Student: The target is a DUF3143 domain-containing protein from flowering plants: MSMALSSSLRALALVSPALPSARPSGAAAPASRARGRPRRGSGVVALAAALPSDSQWLERLPEKKKPLYTHSLPCIEAWLRSLGFTQSREDPALWVAEMPLWHARLSLDVTDLHIRYLKSGPGNLEKDVERRFSYALSREDIENAILGGP

The starting design is an 81-residue minibinder: NPPPKSPREAFERWKEEQRRYYREAAEIIREGIREEELDDPEVAEILIRFLRRLWVMGLEEEGRELIRELEEVLEELRRAQ

The two are predicted to dock like this:
């Protein structure tokens, strides 16, 4: 219990980046025209501009031999997309990949990464194949295991 | 604030901080939608991904409406191009 829930790194750090100020600091975007003061509505453009893109998150990935728990959630999301996973629209914790040799569902559980290779996918599986990977494993090891399939 | 007394308390505090963070971000986004300041579909996509990260930890029903509103804005922006 203790390390799985209280150590954010063991439960895959669900790290939220610091919000930019609700009001831009003095040298931010030009003031909008509302009411003679900078509009608070310009905050949405500032918020979006402060959020890195997937390519920027990929550049910020820890070294591939570092444990997965050292990666922030946006880094993990960008990494999963780079491998060909698509995040479920209905359940953001769920990721799906349809590779030529296997189909899988992946979830970022509290204590580990869970992948289920589907019997319904290619590869002639007799049943779903499930695997779990500790977040203490390196990103490289997890990636190799995932892409290696059932 | 005093340090948490246990791992469970630390997790509950963290969840509450995420709820507060979401609500602050959501207000910024709602104002931007209301003022019609979202004119770039890439920005709308960034905001949707951002809200989904915050929403995952317990505000699913509250966050679902705002994400739907952004998806509607995104669709309108894509049709205009």
């Amino acid at each position: 219990m203790s390390m799985a829930l209280s150590s954010s790194l063991r439960a895959l750090a669900l790290v939220s980046p610091a919000l930019p100020s609700a009001r831009p600091s003095g040298a931010a975007a030009p003031a909008s025209r509302a009411r003679g003061r900078p509009r608070r509505g310009s905050g949405v453009v500032a918020l979006a501009a402060a959020l890195p893109s997937d390519s920027q998150w990929l550049e910020r990935l820890p070294e591939k031999k570092k444990p997965l728990y050292t990666h922030s959630l946006p880094c993990i999301e960008a990494w999963l997309r780079s491998l060909g996973f698509t995040q479920s629209r209905e359940d953001p914790a769920l990721w799906v990949a349809e590779m030529p040799l296997w189909h899988a569902r992946l979830s970022l559980d509290v204590t580990d990464l869970h992948i289920r290779y589907l019997k319904s996918g290619p590869g002639n599986l007799e049943k779903d194949v499930e695997r779990r990977f500790s977040y203490a494993l390196s990103r490289e090891d997890i990636e190799n295991a995932i892409l290696g399939g059932p | 604030n005093p340090p948490p007394k246990s791992p469970r308390e630390a997790f509950e505090r963290w969840k509450e901080e995420q709820r507060r963070y979401y609500r602050e971000a959501a207000e910024i986004i709602r104002e931007g939608i209301r003022e019609e300041e979202l004119d770039d579909p890439e920005v709308a996509e960034i905001l949707i991904r951002f809200l989904r990260r915050l929403w995952v930890m317990g505000l699913e029903e509250e966050g679902r409406e705002l994400i739907r509103e952004l998806e509607e804005v995104l669709e309108e922006l894509r049709r205009a191009q």

How does it sit?

Tutor: All structures and outcomes here come from computation, not experiment. The binder uses its first two helices and the loop between them. Its Trp14 and Tyr21 lie along the target's Leu14 to Leu19 stretch, while its Ile28, Ile29, Ile46, Leu47 and Phe50 cover a hydrophobic patch around target Val44, Leu47, Ala48 and Leu51. Binder Arg53 forms a salt bridge with target Glu77. This design is our initial parent, meaning the best so far.

Student: The first trial changes binder Ile46 to Tyr and Glu60 to Asp. Ile46, in the second helix, rests on target Leu51, while Glu60, in the third, has no stable partner. What happens to binding?

Tutor: Predicted binding decreases, and no reliable pose emerges. Tyrosine may be too bulky beside target Leu51, but the two substitutions cannot be separated.

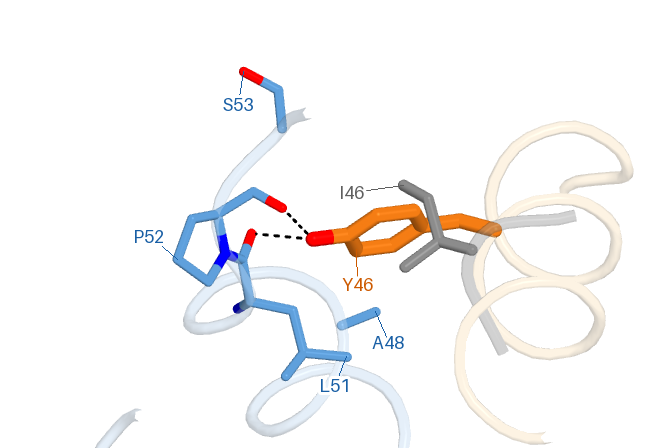
Ile46 to Tyr near target Ala48 and Leu51, with the old side chain gray, the new one orange and target residues blue. These views use one predicted model apiece and draw its polar contacts as dashes; only those that persist from model to model count as bonds in the text.

Student: In the binder's first helix, Ala25 grazes target Leu19 and Leu47, and in its third, Glu71 grazes target Arg89. If both became Lys, would binding suffer?

Tutor: Yes, it is predicted to suffer, with no dependable placement. One lysine would sit near leucines and the other near a like charge, so either could be responsible.

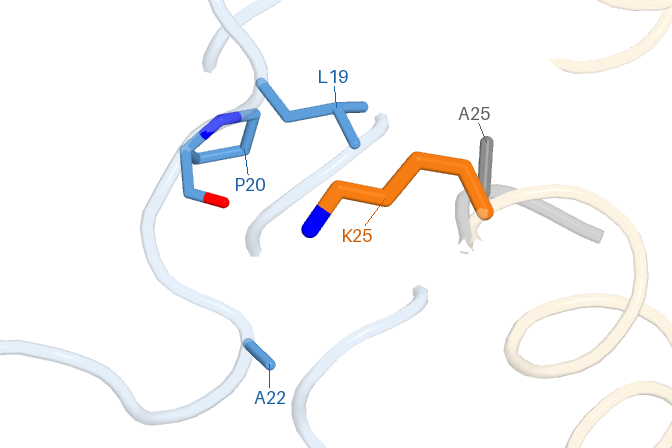
Ala25 to Lys, overlaid on the parent's pose, near target Leu19, Pro20 and Ala22.

Student: Predict the consequence of Asp39 to Glu with Val43 to Glu. The binder's loop residue Asp39 has no lasting contact, and Val43, in its second helix, touches target Ala48.

Tutor: Stronger engagement is predicted, so this becomes the parent. Both glutamates form salt bridges with target Arg39, Glu43 keeps the Ala48 contact, and binder Trp14 gains target Leu9. Charge pairing probably helps, though neither substitution can take the credit alone.

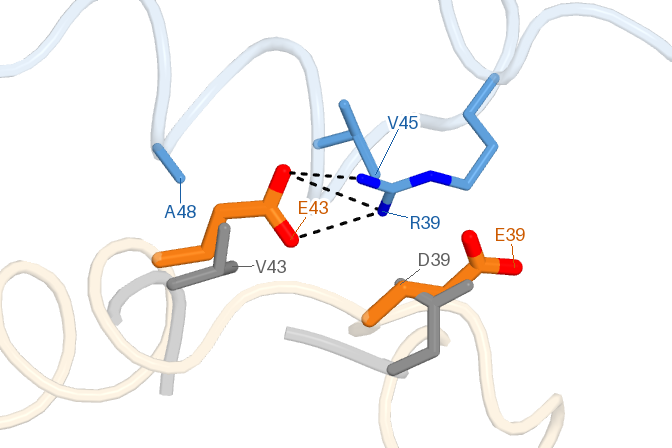
Val43 to Glu and Asp39 to Glu beside target Arg39, Val45 and Ala48.

Student: Leu38, in the same binder loop, leans on target Val44. Does the Leu38 to Val variant hold on more tightly?

Tutor: Seemingly not; its modelled grip stays similar, and the parent stands. Valine still reaches target Val44, so a shorter hydrophobic side chain appears sufficient.

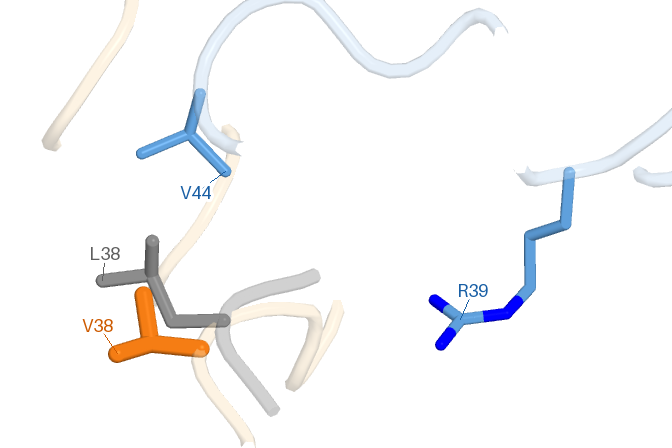
Leu38 to Val beside target Arg39 and Val44.

Student: Suppose we introduce Arg52 to Lys in the binder's second helix, where the arginine sits close to the like charge of target Arg89. What happens?

Tutor: Computed binding stays put, so we keep arginine. Lysine settles against target Gln87 and Pro92. It is still positive, which may explain why little changes.

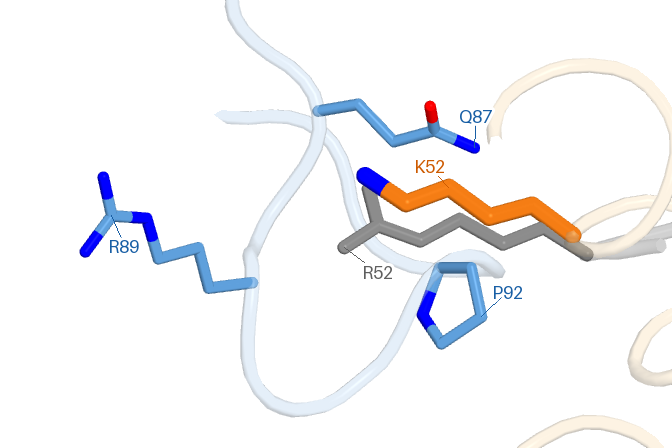
Arg52 to Lys with target Gln87, Arg89 and Pro92.

Student: Binder Leu47, also in the second helix, nestles against the target's own Leu47 and Ala48. If it became His, would binding suffer?

Tutor: Yes, severely in the prediction, and no credible pose remains. A polar ring probably fits badly in this greasy patch, where its nitrogens would lack hydrogen-bond partners.

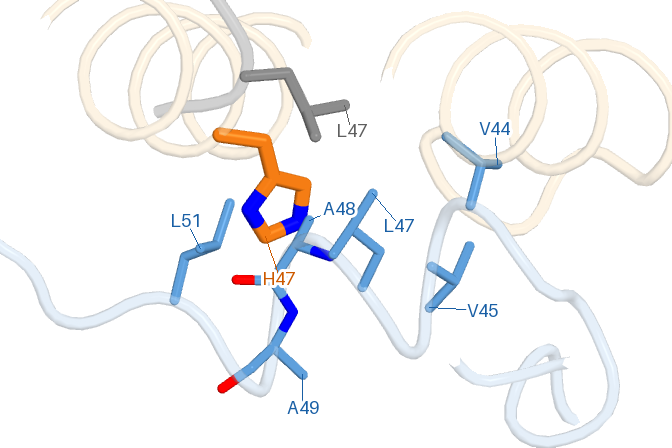
Leu47 to His, overlaid on the parent's pose, near target Val44, Leu47, Ala48 and Leu51.

Student: Predict the consequence of Tyr22 to Leu. This first-helix binder residue only brushes target Ser16.

Tutor: Probably no change in predicted engagement, and the parent stays. Leucine finds no regular partner, but the tyrosine apparently offers little to lose in this pose.

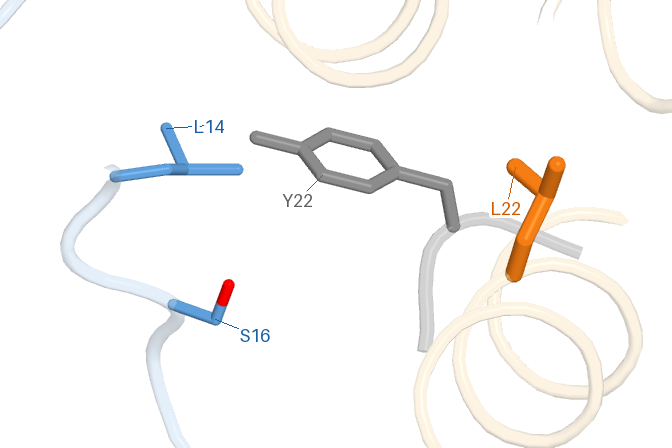
Tyr22 to Leu near target Leu14 and Ser16.

Student: Gly32, late in the binder's first helix, lightly touches target Val44. Does the Gly32 to Ala variant hold on more tightly?

Tutor: Seemingly not; its predicted grip loosens sharply, with no trustworthy pose. Alanine usually suits helices, but even a methyl group may be too much where the two chains come this close.

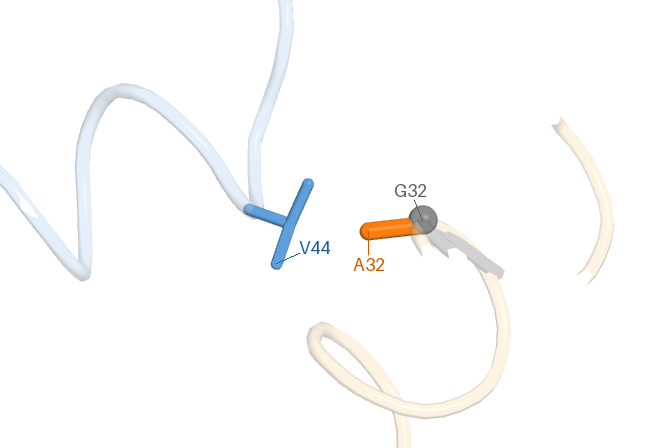
Gly32 to Ala, overlaid on the parent's pose, beside target Val44.

Student: Suppose we introduce Lys15 to Met in the binder's first helix, where the lysine has no consistent target contact. What happens to binding?

Tutor: Predicted binding increases, making this the new parent. Methionine just reaches target Leu9, and the pose shifts: binder Trp14 trades target Leu12 for Leu14, and binder Trp55 gains target Ala93. Losing a charge near hydrophobic residues may help, though methionine's own faint contact explains little.

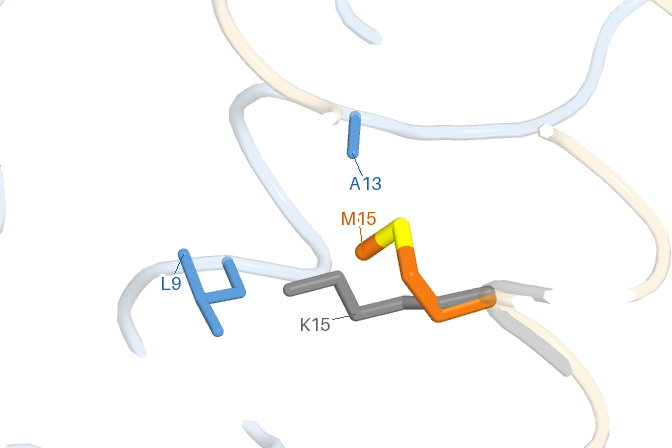
Lys15 to Met near target Leu9 and Ala13, with the old binder overlaid on the new pose.

Student: Return to binder Gly32 and its light touch on target Val44. If it became His, would binding suffer?

Tutor: Yes, the predicted loss is large, and the binder again has no reliable placement. With both alanine and histidine faring so poorly, lack of room is the likely reason.

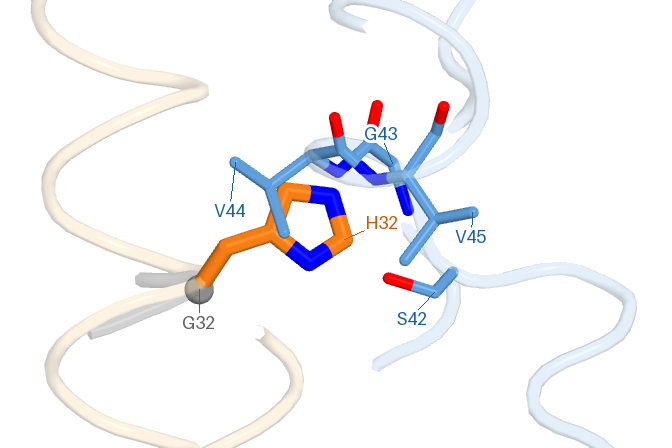
Gly32 to His, overlaid on the parent's pose, near target Ser42 through Val45.

Student: Predict the consequence of Tyr21 to Arg. This first-helix binder residue lies against target Ser16, Pro17 and Leu19, and hydrogen-bonds to the Pro17 backbone.

Tutor: Much weaker engagement is predicted, without a convincing pose. Arginine can donate hydrogen bonds, but a flexible, charged chain probably cannot replace the ring's fit against proline and leucine.

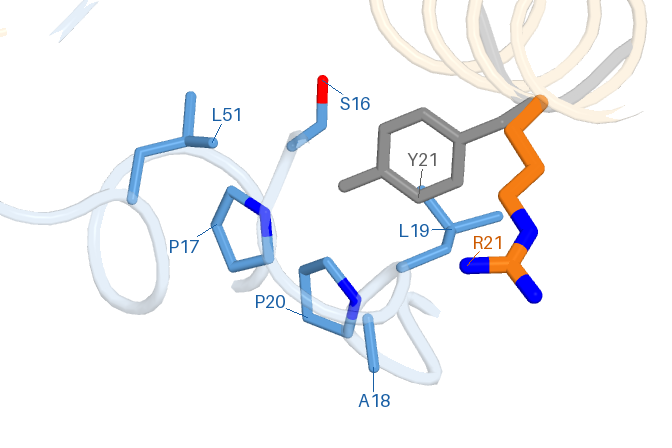
Tyr21 to Arg, overlaid on the parent's pose, near target Ser16, Pro17 and Leu19.

Student: Phe11, early in the binder's first helix, contacts target Leu5 and Leu9. Does the Phe11 to Met variant hold on more tightly?

Tutor: Seemingly not; its modelled grip loosens. The pose shifts, leaving methionine only skimming target Val110, Thr111 and Tyr135. Binder Ile46 loses target Ala48, and binder Trp55 loses target Ala93. Methionine appears to give up one site without settling into another.

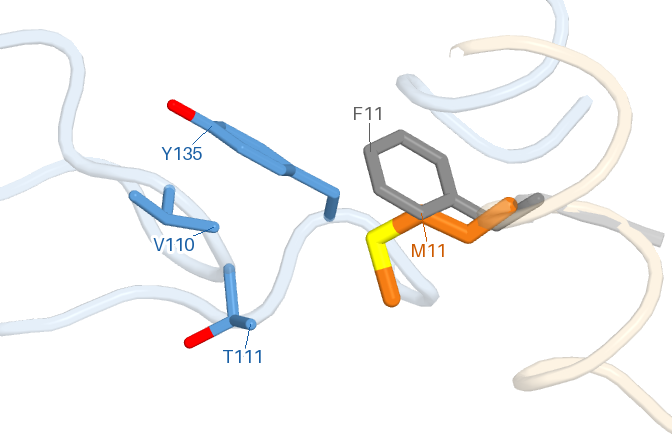
Phe11 to Met near target Val110, Thr111 and Tyr135, with the old binder overlaid on the new pose.

Student: Suppose we introduce Phe11 to Val instead, again replacing the ring that rests on target Leu5 and Leu9. What happens?

Tutor: Predicted binding increases greatly, and this becomes the parent. In a shifted pose, valine fits against target Thr111, Tyr135 and Ala136. Binder Ala10 and Trp14 gain target Tyr69, with Trp14 also hydrogen-bonding to its backbone. Trp14 leaves target Ala13 and Leu14, and binder Ile28 leaves target Leu19. Compact, branched valine may let the helix seat on this surface as the longer phenylalanine and methionine cannot.

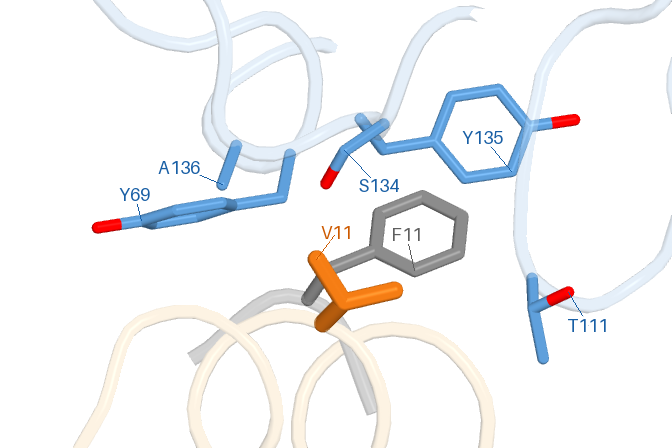
Phe11 to Val near target Tyr69, Thr111, Tyr135 and Ala136, with the old binder overlaid on the new pose.

Student: Val56, in the binder's second helix, touches target Leu73, Ala93 and Leu108. If it became Ile, would binding suffer?

Tutor: No, it is predicted to hold steady, and valine stays. Isoleucine keeps target Ala93 and Leu108, while binder Met57 picks up Leu73, so the hydrophobic coverage seems merely redistributed.

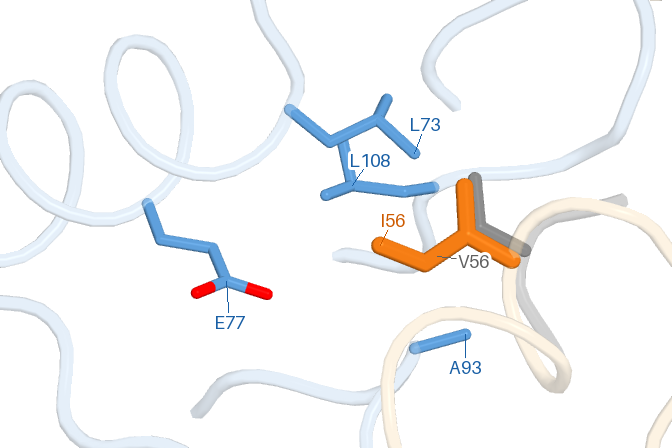
Val56 to Ile among target Leu73, Glu77, Ala93 and Leu108.

Student: Predict the consequence of Tyr21 to Trp with Gly58 to Met. Binder Tyr21 now rests on target Leu19, and Gly58, in the loop after the second helix, grazes target Val110.

Tutor: Weaker engagement is predicted, so the parent remains. Tryptophan meets target Leu5 and Leu9, and methionine meets target Pro92. The pose shifts and adds contacts elsewhere, but binder Ile28 and Ile29 both lose target Val44. Extra bulk at either position may pull the binder off that patch.

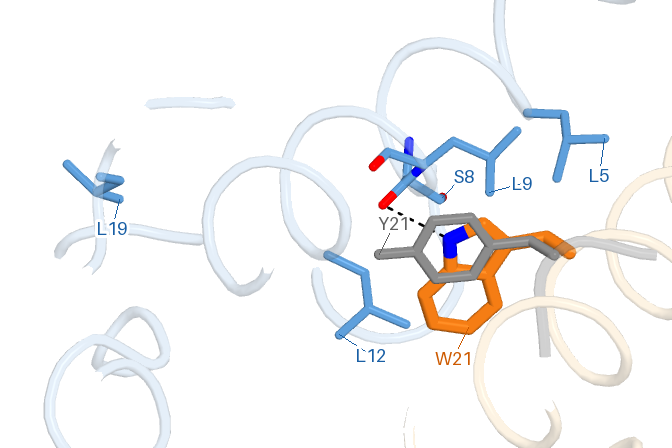
Tyr21 to Trp with target Leu5, Leu9, Leu12 and Leu19.

Student: Binder Trp14 hydrogen-bonds to the backbone of target Tyr69 and His71, and lies against Tyr69, Leu73, Ile76 and Tyr135. Binder Tyr21 still rests on target Leu19. Does a variant with Trp14 to Phe and Tyr21 to Met hold on more tightly?

Tutor: Seemingly not; its computed grip loosens greatly. The pose changes, with phenylalanine on target Leu12 and Val15 and methionine scarcely reaching target Ala22. Binder Ala10 loses target Tyr69, and binder Val11 loses target Thr111 and Tyr135. Phenylalanine lacks tryptophan's hydrogen-bonding ring NH, a plausible cause, but replacing Tyr21 could matter too.

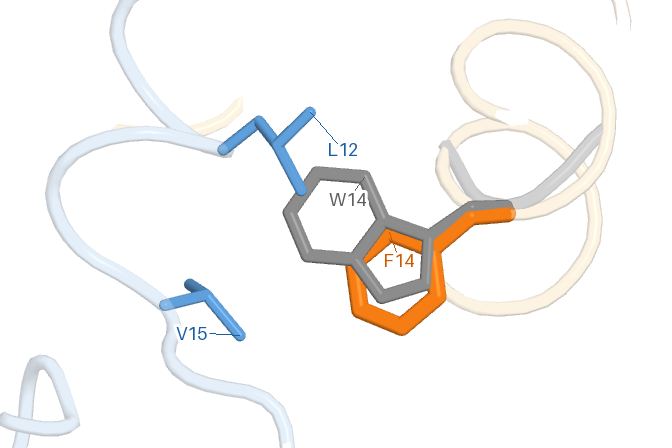
Trp14 to Phe near target Leu12 and Val15, with the old binder overlaid on the new pose.

Student: Which design is best overall?

Tutor: The one carrying Phe11 to Val, Lys15 to Met, Asp39 to Glu and Val43 to Glu. It is predicted to bind far better than the start, with a confidently modelled interface: NPPPKSPREAVERWMEEQRRYYREAAEIIREGIREEELEDPEEAEILIRFLRRLWVMGLEEEGRELIRELEEVLEELRRAQ

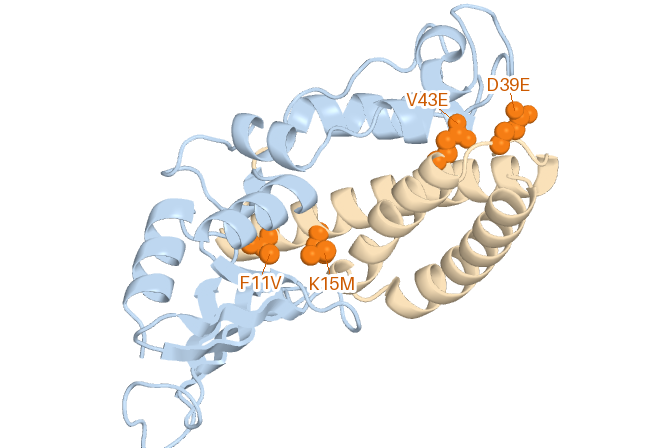
The whole final complex, with the target pale blue, the binder pale orange and side chains that differ from the start as orange spheres.

Student: So what does this target want from a binder?

Tutor: The predictions favor compact valine at binder position 11, against target Thr111, Tyr135 and Ala136, and tryptophan at 14, offering both packing and backbone hydrogen bonds around target Tyr69. They favor methionine over lysine at 15, which ends up on target Val110, and keeping tyrosine at 21, on target Leu19.

The target's Val44 to Leu51 patch is covered by hydrophobic side chains at binder positions 28, 29, 38, 46, 47 and 50, with glycine at 32 apparently leaving room. Nearby, the glutamates at binder positions 39 and 43 are favored as a pair, facing target Arg39. Binder Arg53 with target Glu77, and binder Trp55 with target Pro92, persist from the start, though no trial tests them. Conservative swaps at binder positions 38, 52 and 56 look neutral.

On the binder, the predictions argue against methionine at 11, arginine at 21, added bulk at 32 and a polar ring at 47.